# Tuning a minibinder for a bacterial tetrapyrrole methylase domain

The target is a bacterial tetrapyrrole methylase domain-containing protein.

Target sequence: MKNNNEGRLTIISLPIGNLKDITIRALEELESSDLIFCEDTRTTIKLLNHYNIKNKLMSYHEHSDVKTRKFIIDEIENGKNVSLVSDASTPLFQTLVIN

Starting binder: HLRGKIILAPVSPENPREQYQRQVARRFRILRRLLAAKGLRLPPRIPLQRANGETVEVEVDPNGNVKSLDAPPDYDGGELESNIPLEPLSEDDQ

Co-folded model of the target and the binder:
Amino acid sequence: MKNNNEGRLTIISLPIGNLKDITIRALEELESSDLIFCEDTRTTIKLLNHYNIKNKLMSYHEHSDVKTRKFIIDEIENGKNVSLVSDASTPLFQTLVIN
Amino acid sequence: HLRGKIILAPVSPENPREQYQRQVARRFRILRRLLAAKGLRLPPRIPLQRANGETVEVEVDPNGNVKSLDAPPDYDGGELESNIPLEPLSEDDQ
């Protein structure tokens, strides 16, 4: 019996260079998610296929439109577990400058 | 409240704390943009839990960007869990 009062958002960083460096914890979260969003669908599809993970995959990146962002939050509010996969090598200097 | 996790990639031995802080900051920027689409914002301080039970605190500046990550010196990354109370954006925050 599943409690669907609250969903969750898990943001997963893919390892740089070798996808075999992905943690077991990350794989478990990808497999148990109701939805997976990713910035690089080509790389993520290869990862899912390599580990035989069957899940719904959708595109999302920092420039995705507001409708996509609302959909993600709406799914979480409806009790879904959503994973958002990001490449750890994405340009870090476009994020906050850390002192 | 938003339940969540941040699952971090391994970092290289060069400046591991700084690399780790960048991963966390990027994840919170992603989260902030998602929440803003629904008129929600992050609180100014967010406690995150390591798998060993230690708390790591993320400080968010008035613009909603990650200002700092308060981590112990031996922090090696990994998985961070959170249960973030969501706040509505006020008219003055826009």

Every structure and outcome here comes from computational prediction, not measurement.

## The first strand and the helix

Problem 1: The binder's Leu2, in its first strand, rests against target Ile76. Is L2Q a predicted upgrade or downgrade for binding?

Solution: A large downgrade, and the binder can no longer be placed reliably. Polar glutamine is probably a poor partner for oily isoleucine.

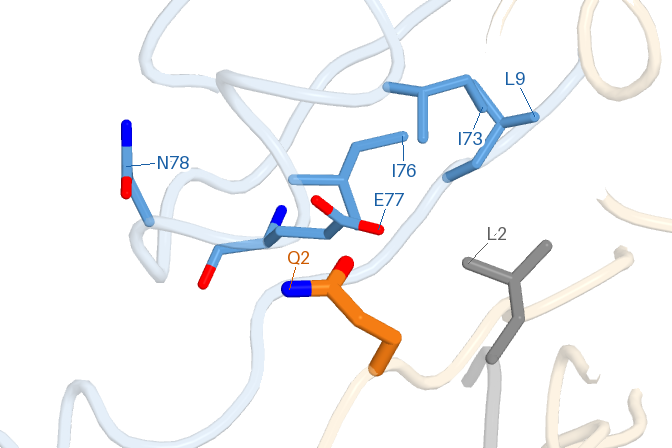
L2Q overlaid on the earlier pose near target Leu9 and Ile76, with the old side chain gray, the new one orange and target residues blue. These views use one predicted model apiece and draw its polar contacts as dashes; only those that persist from model to model count as bonds in the text.

Problem 2: The binder's Gln21, in the helix, has no steady target contact. Which way does predicted affinity move with Q21D?

Solution: It stays about level. Aspartate finds no partner either, although binder Ala9 now reaches target Pro15. The starting design remains the running best.

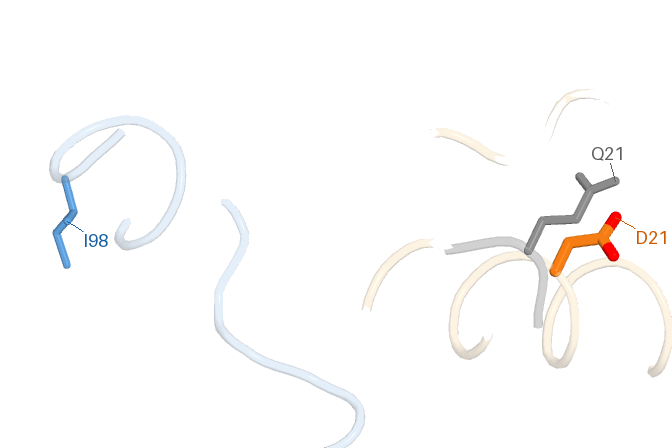
Q21D with target Ile98.

Problem 3: Binder Arg26 forms a salt bridge with target Glu39 and a hydrogen bond with Ser86. Binder Lys38 lies against target Lys70 and Ile73 and pairs with Asp74. On the binder, Leu8 grazes target Ser13, while Lys67 has no steady partner. Will L8N+R26Q+K38E+K67R engage the target more strongly in the prediction?

Solution: No, about as strongly. Gln26 loses the salt bridge but keeps target Ser86, adding Phe93 and a hydrogen bond to the Asp87 backbone. Glu38 pairs with target Lys70 but sits near like-charged Asp74. Gains and losses may cancel.

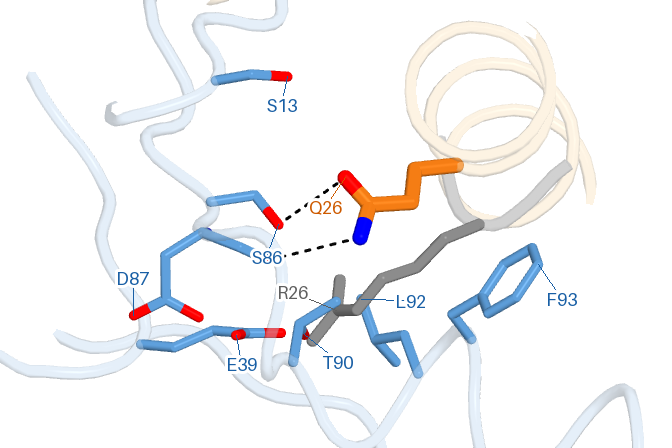
R26Q among target Glu39, Ser86, Asp87 and Phe93.

Problem 4: Binder Gln21 lacks a steady partner. True or false: Q21Y is predicted to bind less tightly than the running best.

Solution: False; binding is roughly equal. Tyrosine makes no lasting contact, and binder Leu34 slips off target Ile73. Position 21 seems tolerant in this design.

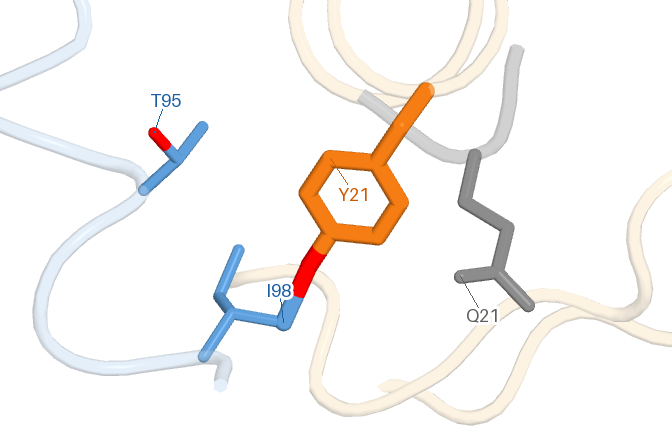
Q21Y with target Thr95 and Ile98.

## The strand pairing and its adjoining loop

Problem 5: Binder Leu2 leans on target Ile76. Is L2D an expected upgrade or downgrade?

Solution: A downgrade, with no dependable pose. Aspartate likely fits badly because it offers a charge where the target presents hydrocarbon.

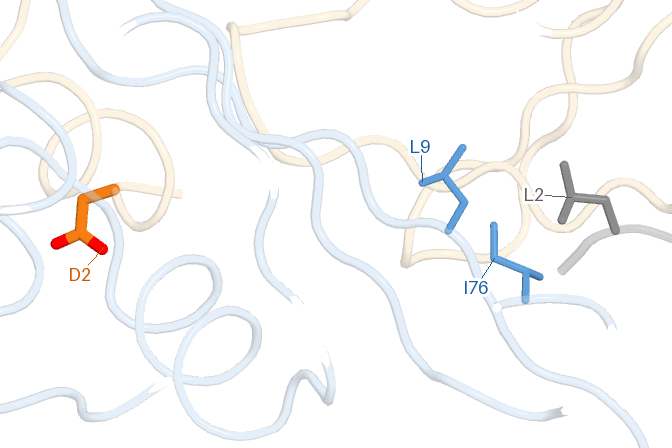
L2D overlaid on the earlier pose beside target Leu9 and Ile76.

Problem 6: Binder Arg3, Lys5 and Ile7 pair their backbones with the target strand at Leu9, Ile11 and Ser13. Arg3 also touches target Arg8, Lys5 forms a salt bridge with Glu29, and Ile7 nestles among Thr10, Ile12, Arg25, Ala26 and Glu29. Binder Ile6 brushes target Ile11. Where does computed affinity go with R3G+K5R+I6A+I7L?

Solution: Downward, and the pose becomes uncertain. Glycine and alanine favor strands less than the residues they replace, so the pairing may loosen, but no single change can be blamed.

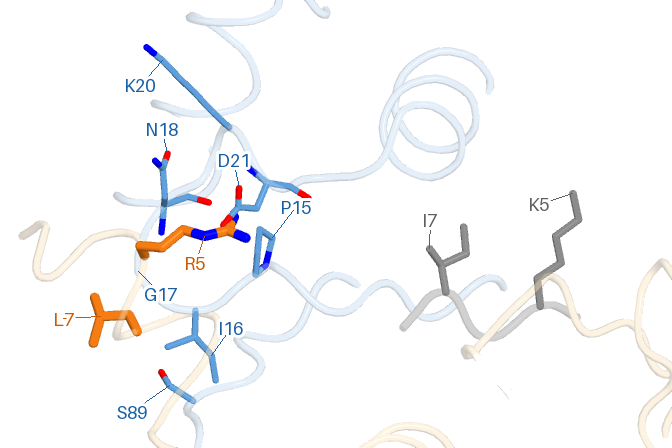
I7L and K5R overlaid on the earlier pose, with target Pro15, Ile16, Asn18 and Asp21.

Problem 7: Binder Lys5 pairs with target Glu29. In the binder's loop, Ala9 touches target Ser13 and Pro10 skims Asp21; in its helix, Leu34 sits against target Tyr60, Arg69, Ile72 and Ile73. Will K5R+A9E+P10I+L34Q strengthen modelled binding?

Solution: No, it is far weaker, with no convincing placement. A polar residue in Leu34's largely hydrophobic niche is one suspect, and the altered loop is another.

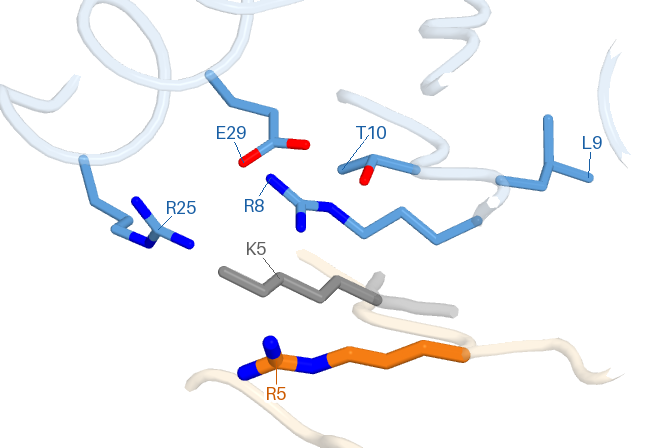
K5R overlaid on the earlier pose near target Arg8, Thr10 and Glu29.

Problem 8: Besides its backbone pairing, binder Lys5 touches target Thr10 and bridges to Glu29, close to positively charged Arg8. True or false: K5R alone is predicted to bind less tightly than the running best.

Solution: False; it binds more tightly and becomes the running best. Arginine keeps those interactions and also lies against target Arg8, where its flat tip may pack well despite the shared charge. Binder Ala9 gains target Pro15, and binder Ile30 gains target Ile11. The losses in trials 6 and 7 therefore probably came from the accompanying changes.

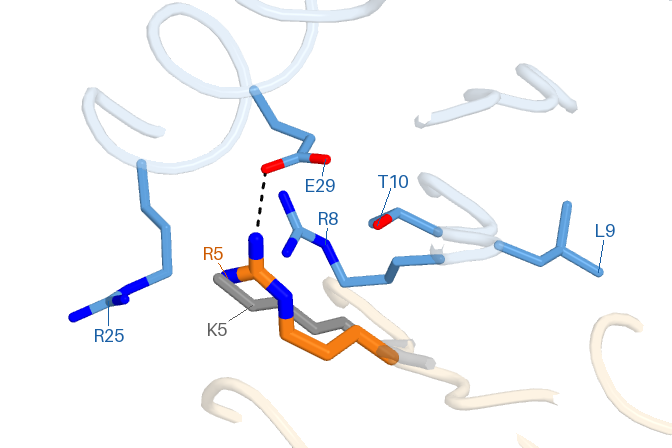
K5R among target Arg8, Thr10 and Glu29.

Problem 9: Binder Ile7 fits among target Thr10, Ile12, Arg25, Ala26 and Glu29. Does I7T come out as a predicted upgrade or downgrade?

Solution: A large downgrade, leaving the pose unresolved. Threonine is branched like isoleucine but smaller and polar, so it probably fills this pocket poorly.

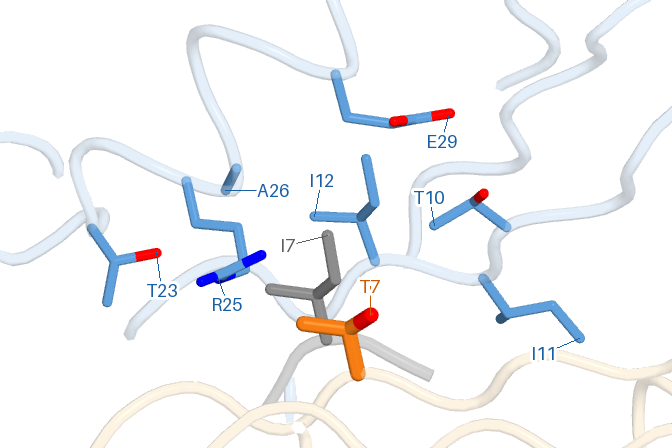
I7T overlaid on the earlier pose among target Thr10, Ile12, Arg25, Ala26 and Glu29.

Problem 10: Binder Leu8, in the loop, only grazes target Ser13 and Thr23. Which direction does expected affinity move with L8K?

Solution: Sharply downward, with no trustworthy pose. Such light contacts do not explain the drop, especially since asparagine was tolerated here within trial 3.

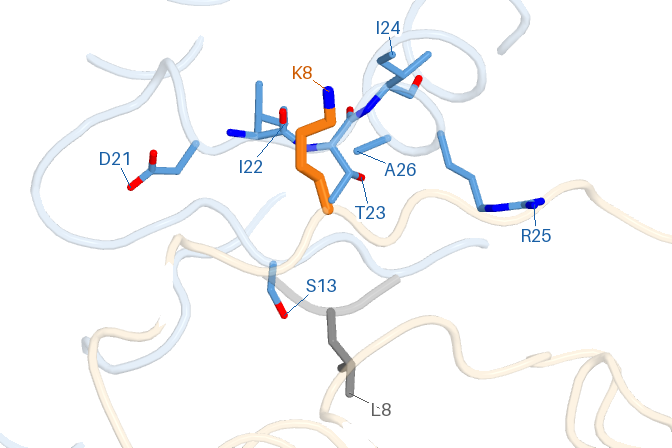
L8K overlaid on the earlier pose near target Ser13, Thr23 and Arg25.

## The strand's tip and the helix's far end

Problem 11: Binder His1 brushes target Glu6, binder Ala9 touches target Ser13 and Pro15, and binder Pro10 meets target Thr23. Binder Leu34 occupies the target's Tyr60, Arg69, Ile72 and Ile73 niche. Will H1R+A9L+P10T+L34N tighten predicted binding?

Solution: No, it weakens greatly, and no clear pose emerges. As in trial 7, the loop changes while position 34 turns polar, so their effects cannot be separated.

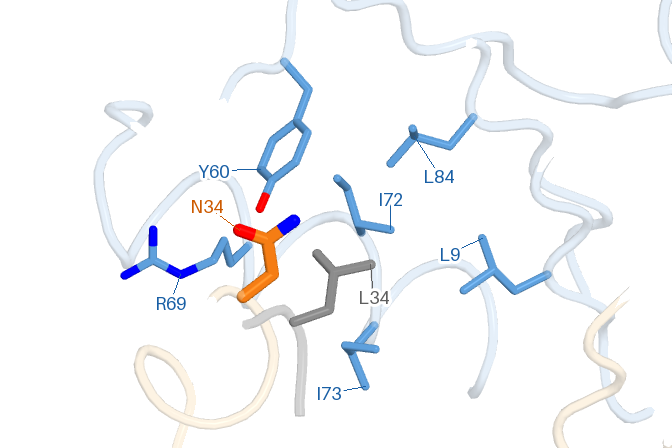
L34N overlaid on the earlier pose among target Tyr60, Arg69, Ile72 and Ile73.

Problem 12: Binder Leu2 contacts target Ile76. True or false: L2A is computed to bind less tightly than the running best.

Solution: True, far less tightly, and its placement is doubtful. Alanine is nonpolar but short, suggesting that size matters here as well as oiliness.

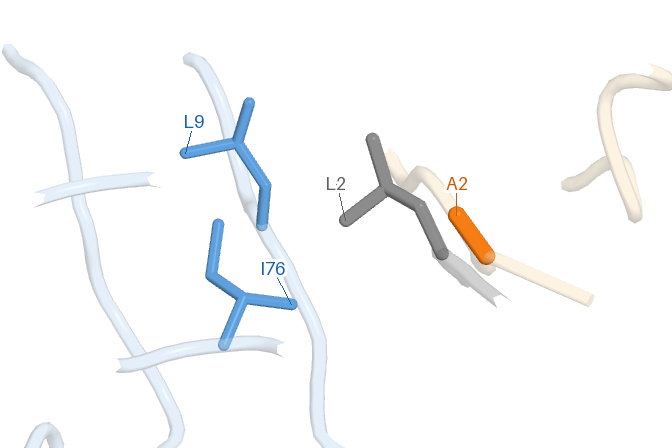
L2A beside target Leu9 and Ile76.

Problem 13: Binder Leu34 is surrounded by target Tyr60, Arg69, Ile72 and Ile73. Is L34Y a modelled upgrade or downgrade?

Solution: A large downgrade, without a reliable pose. This change comes alone, so position 34 itself matters. A rigid ring with a hydroxyl probably suits the niche less well than leucine's compact, oily shape.

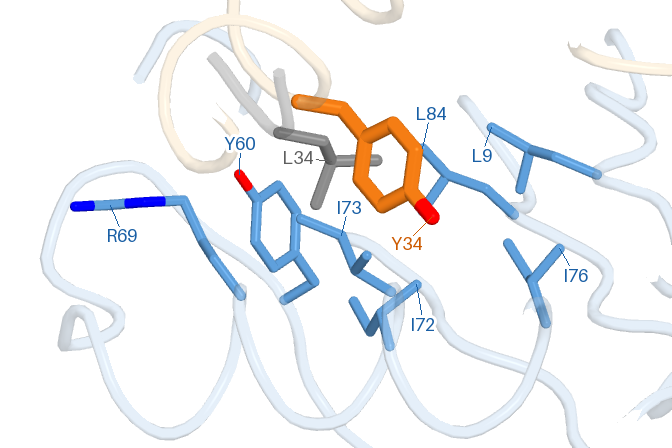
L34Y among target Tyr60, Arg69, Ile72 and Ile73.

Problem 14: Binder Leu2 sits on target Ile76. How does predicted affinity move with L2E?

Solution: Steeply downward, and the pose is again uncertain. Glutamate has more reach than aspartate, but its charge probably suits this hydrophobic spot no better.

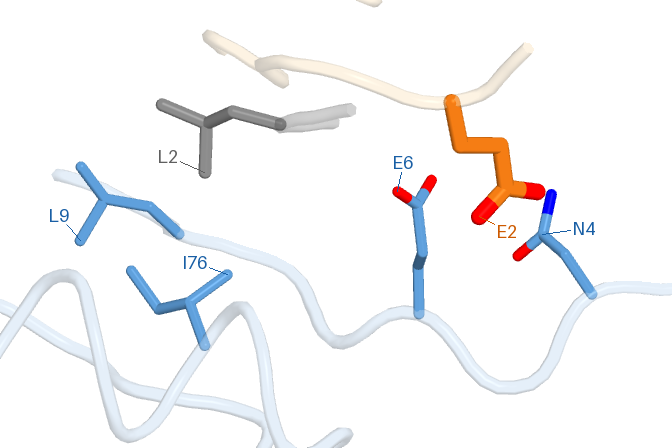
L2E overlaid on the earlier pose near target Glu6, Leu9 and Ile76.

## The middle of the strand

Problem 15: Binder Gly4 makes only glancing contact with target Leu9. Will G4L let the binder engage more strongly in the prediction?

Solution: Yes, much more strongly, and this becomes the running best. Leu4 lies against target Ile11, although binder Leu2 loses its contact with target Ile76. Leucine likely helps both by covering hydrophobic surface and by steadying a strand that glycine left flexible.

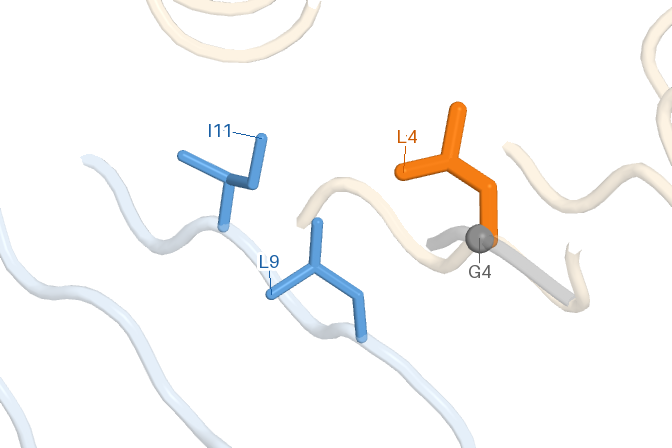
G4L beside target Leu9 and Ile11.

Problem 16: Binder Arg5 rests on target Arg8 and Thr10 and forms a salt bridge with Glu29. True or false: R5H is expected to bind less tightly than the running best.

Solution: True, it binds less tightly. Histidine keeps the packing and backbone hydrogen bonds but loses the salt bridge. Being shorter and mostly neutral, it probably cannot serve target Glu29 as lysine and arginine do.

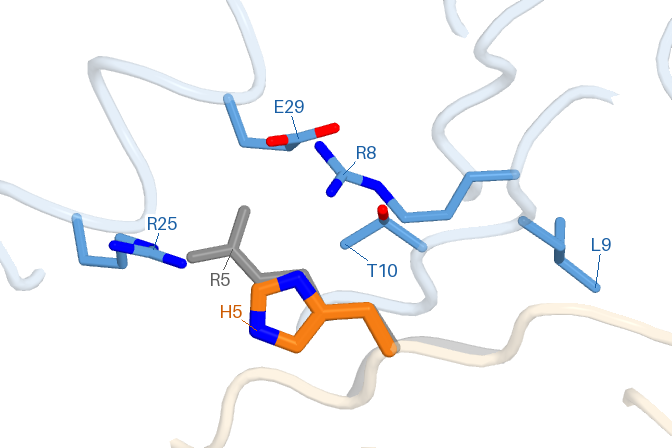
R5H among target Arg8, Thr10 and Glu29.

## The face of the helix

Problem 17: Binder Arg27 touches target Ile11 and hydrogen-bonds to Ser13, Ser86 and the Asp87 backbone. Binder Ala36, Asn65 and Ser82 have no steady target contacts. Is R27A+A36R+N65R+S82A a predicted upgrade or downgrade?

Solution: An upgrade, and the new running best. Ala27 keeps only target Ile11, while the other new residues stay out of steady contact. Binder Gln23 now packs against target Ser13, though binder Leu4 and Glu79 lose their packing on target Ile11 and Arg25, respectively. Removing a bulky charge might ease crowding, but the contacts do not explain the gain, and no one change earns the credit.

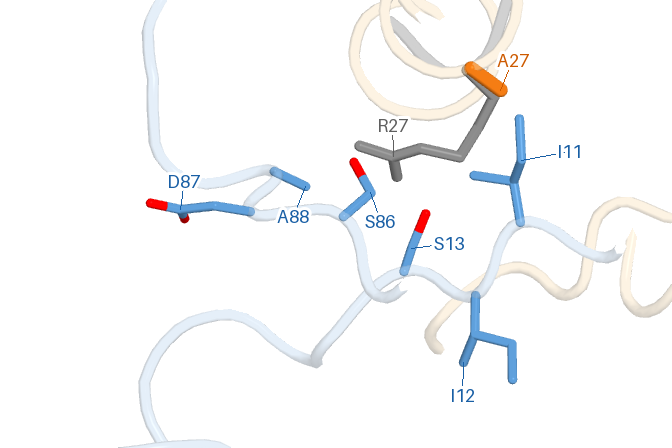
R27A near target Ile11, Ser13, Ser86 and Asp87.

Problem 18: Binder Leu2 is back against target Ile76, and binder Arg22 touches target Leu92. Binder Arg33 pairs with target Glu62 near Arg69, and binder Leu34 fills its usual niche. Which way does computed affinity go with L2N+R22P+R33E+L34E?

Solution: Far downward. Asn2 still touches target Ile76, but Pro22 loses Leu92 and Glu33 loses Glu62. Glu34 gains a salt bridge to target Arg69 and hydrogen bonds to Tyr60 and the Ile72 backbone. These may not repay the cost of burying a charge, and proline may also distort the helix.

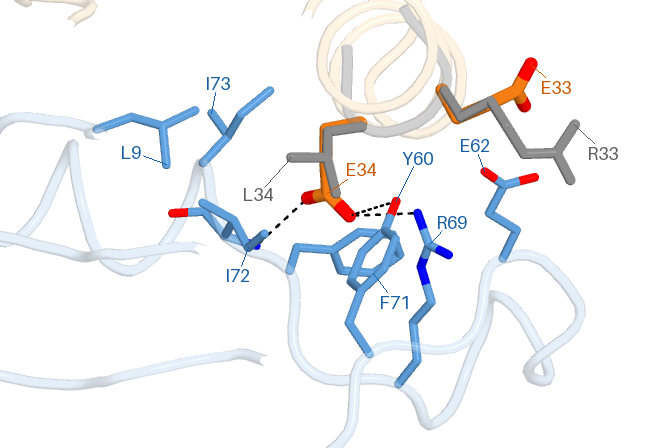
L34E and R33E near target Tyr60, Glu62, Arg69 and Ile72.

Problem 19: Binder Arg33 bridges to target Glu62, binder Leu34 contacts target Tyr60, Arg69, Ile72 and Ile73, and binder Ala37 touches target Arg69. Binder Leu69, in another strand, shares a backbone hydrogen bond with target Val97. Will R33K+L34I+A37I+L69K strengthen predicted binding?

Solution: No, it is weaker. Lys33 keeps the salt bridge and Ile37 adds target Val66 and Lys70, but Ile34 misses Tyr60 and Lys69 loses Val97. Binder Arg22 also leaves target Leu92. Any of these losses could contribute.

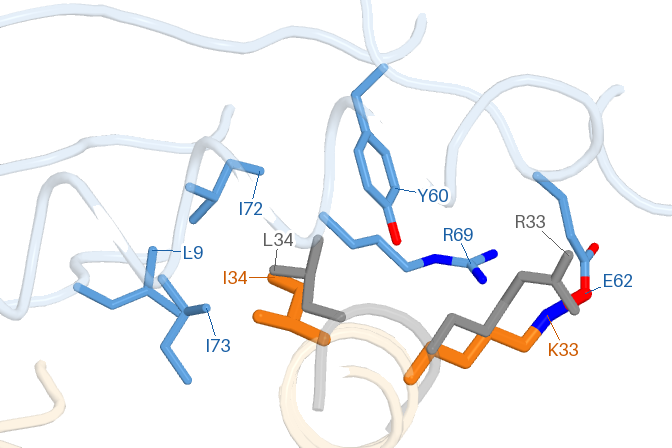
L34I and R33K near target Tyr60, Glu62, Arg69 and Ile73.

## The whole interface

The best design overall comes from trial 17 and carries G4L+K5R+R27A+A36R+N65R+S82A. It is predicted to bind far better than the start, with a confidently modelled interface.

Final binder: HLRLRIILAPVSPENPREQYQRQVARAFRILRRLLRAKGLRLPPRIPLQRANGETVEVEVDPNGRVKSLDAPPDYDGGELEANIPLEPLSEDDQ

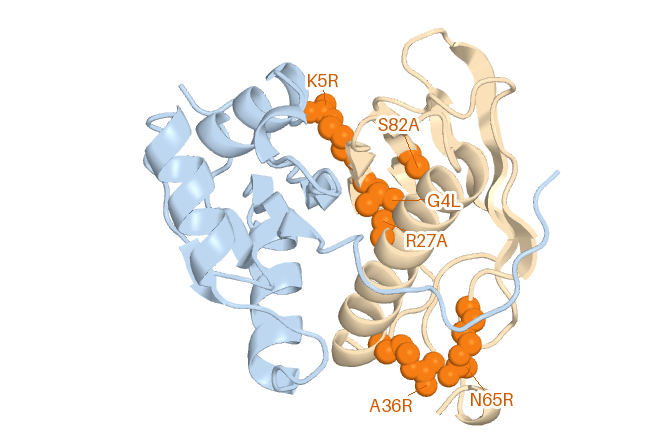
The final complex, with the target pale blue, the binder pale orange and side chains that differ from the start as orange spheres.

The predictions favor a binder strand paired with target Leu9, Ile11 and Ser13, with sizeable hydrophobic side chains along it. That means leucine at position 2 by target Ile76, leucine at 4 by target Leu9 and Ile11, and isoleucine at 7 by target Ile12 and Ala26. Position 5 favors a long positive side chain for target Glu29, with arginine ahead of lysine.

On the helix, they favor Leu34 against target Tyr60, Ile72 and Ile73. The final model also has binder Arg26, Arg33 and Lys38 paired with target Glu39, Glu62 and Asp74, respectively, though none was tested alone. Position 27 can do without arginine's hydrogen bonds, at least alongside its companion changes.

The predictions argue against small or polar residues at binder position 2, glycine at 4, histidine at 5, threonine at 7, lysine at 8 and tyrosine at 34. Polar residues at 34 also look risky, although they appeared only in combinations.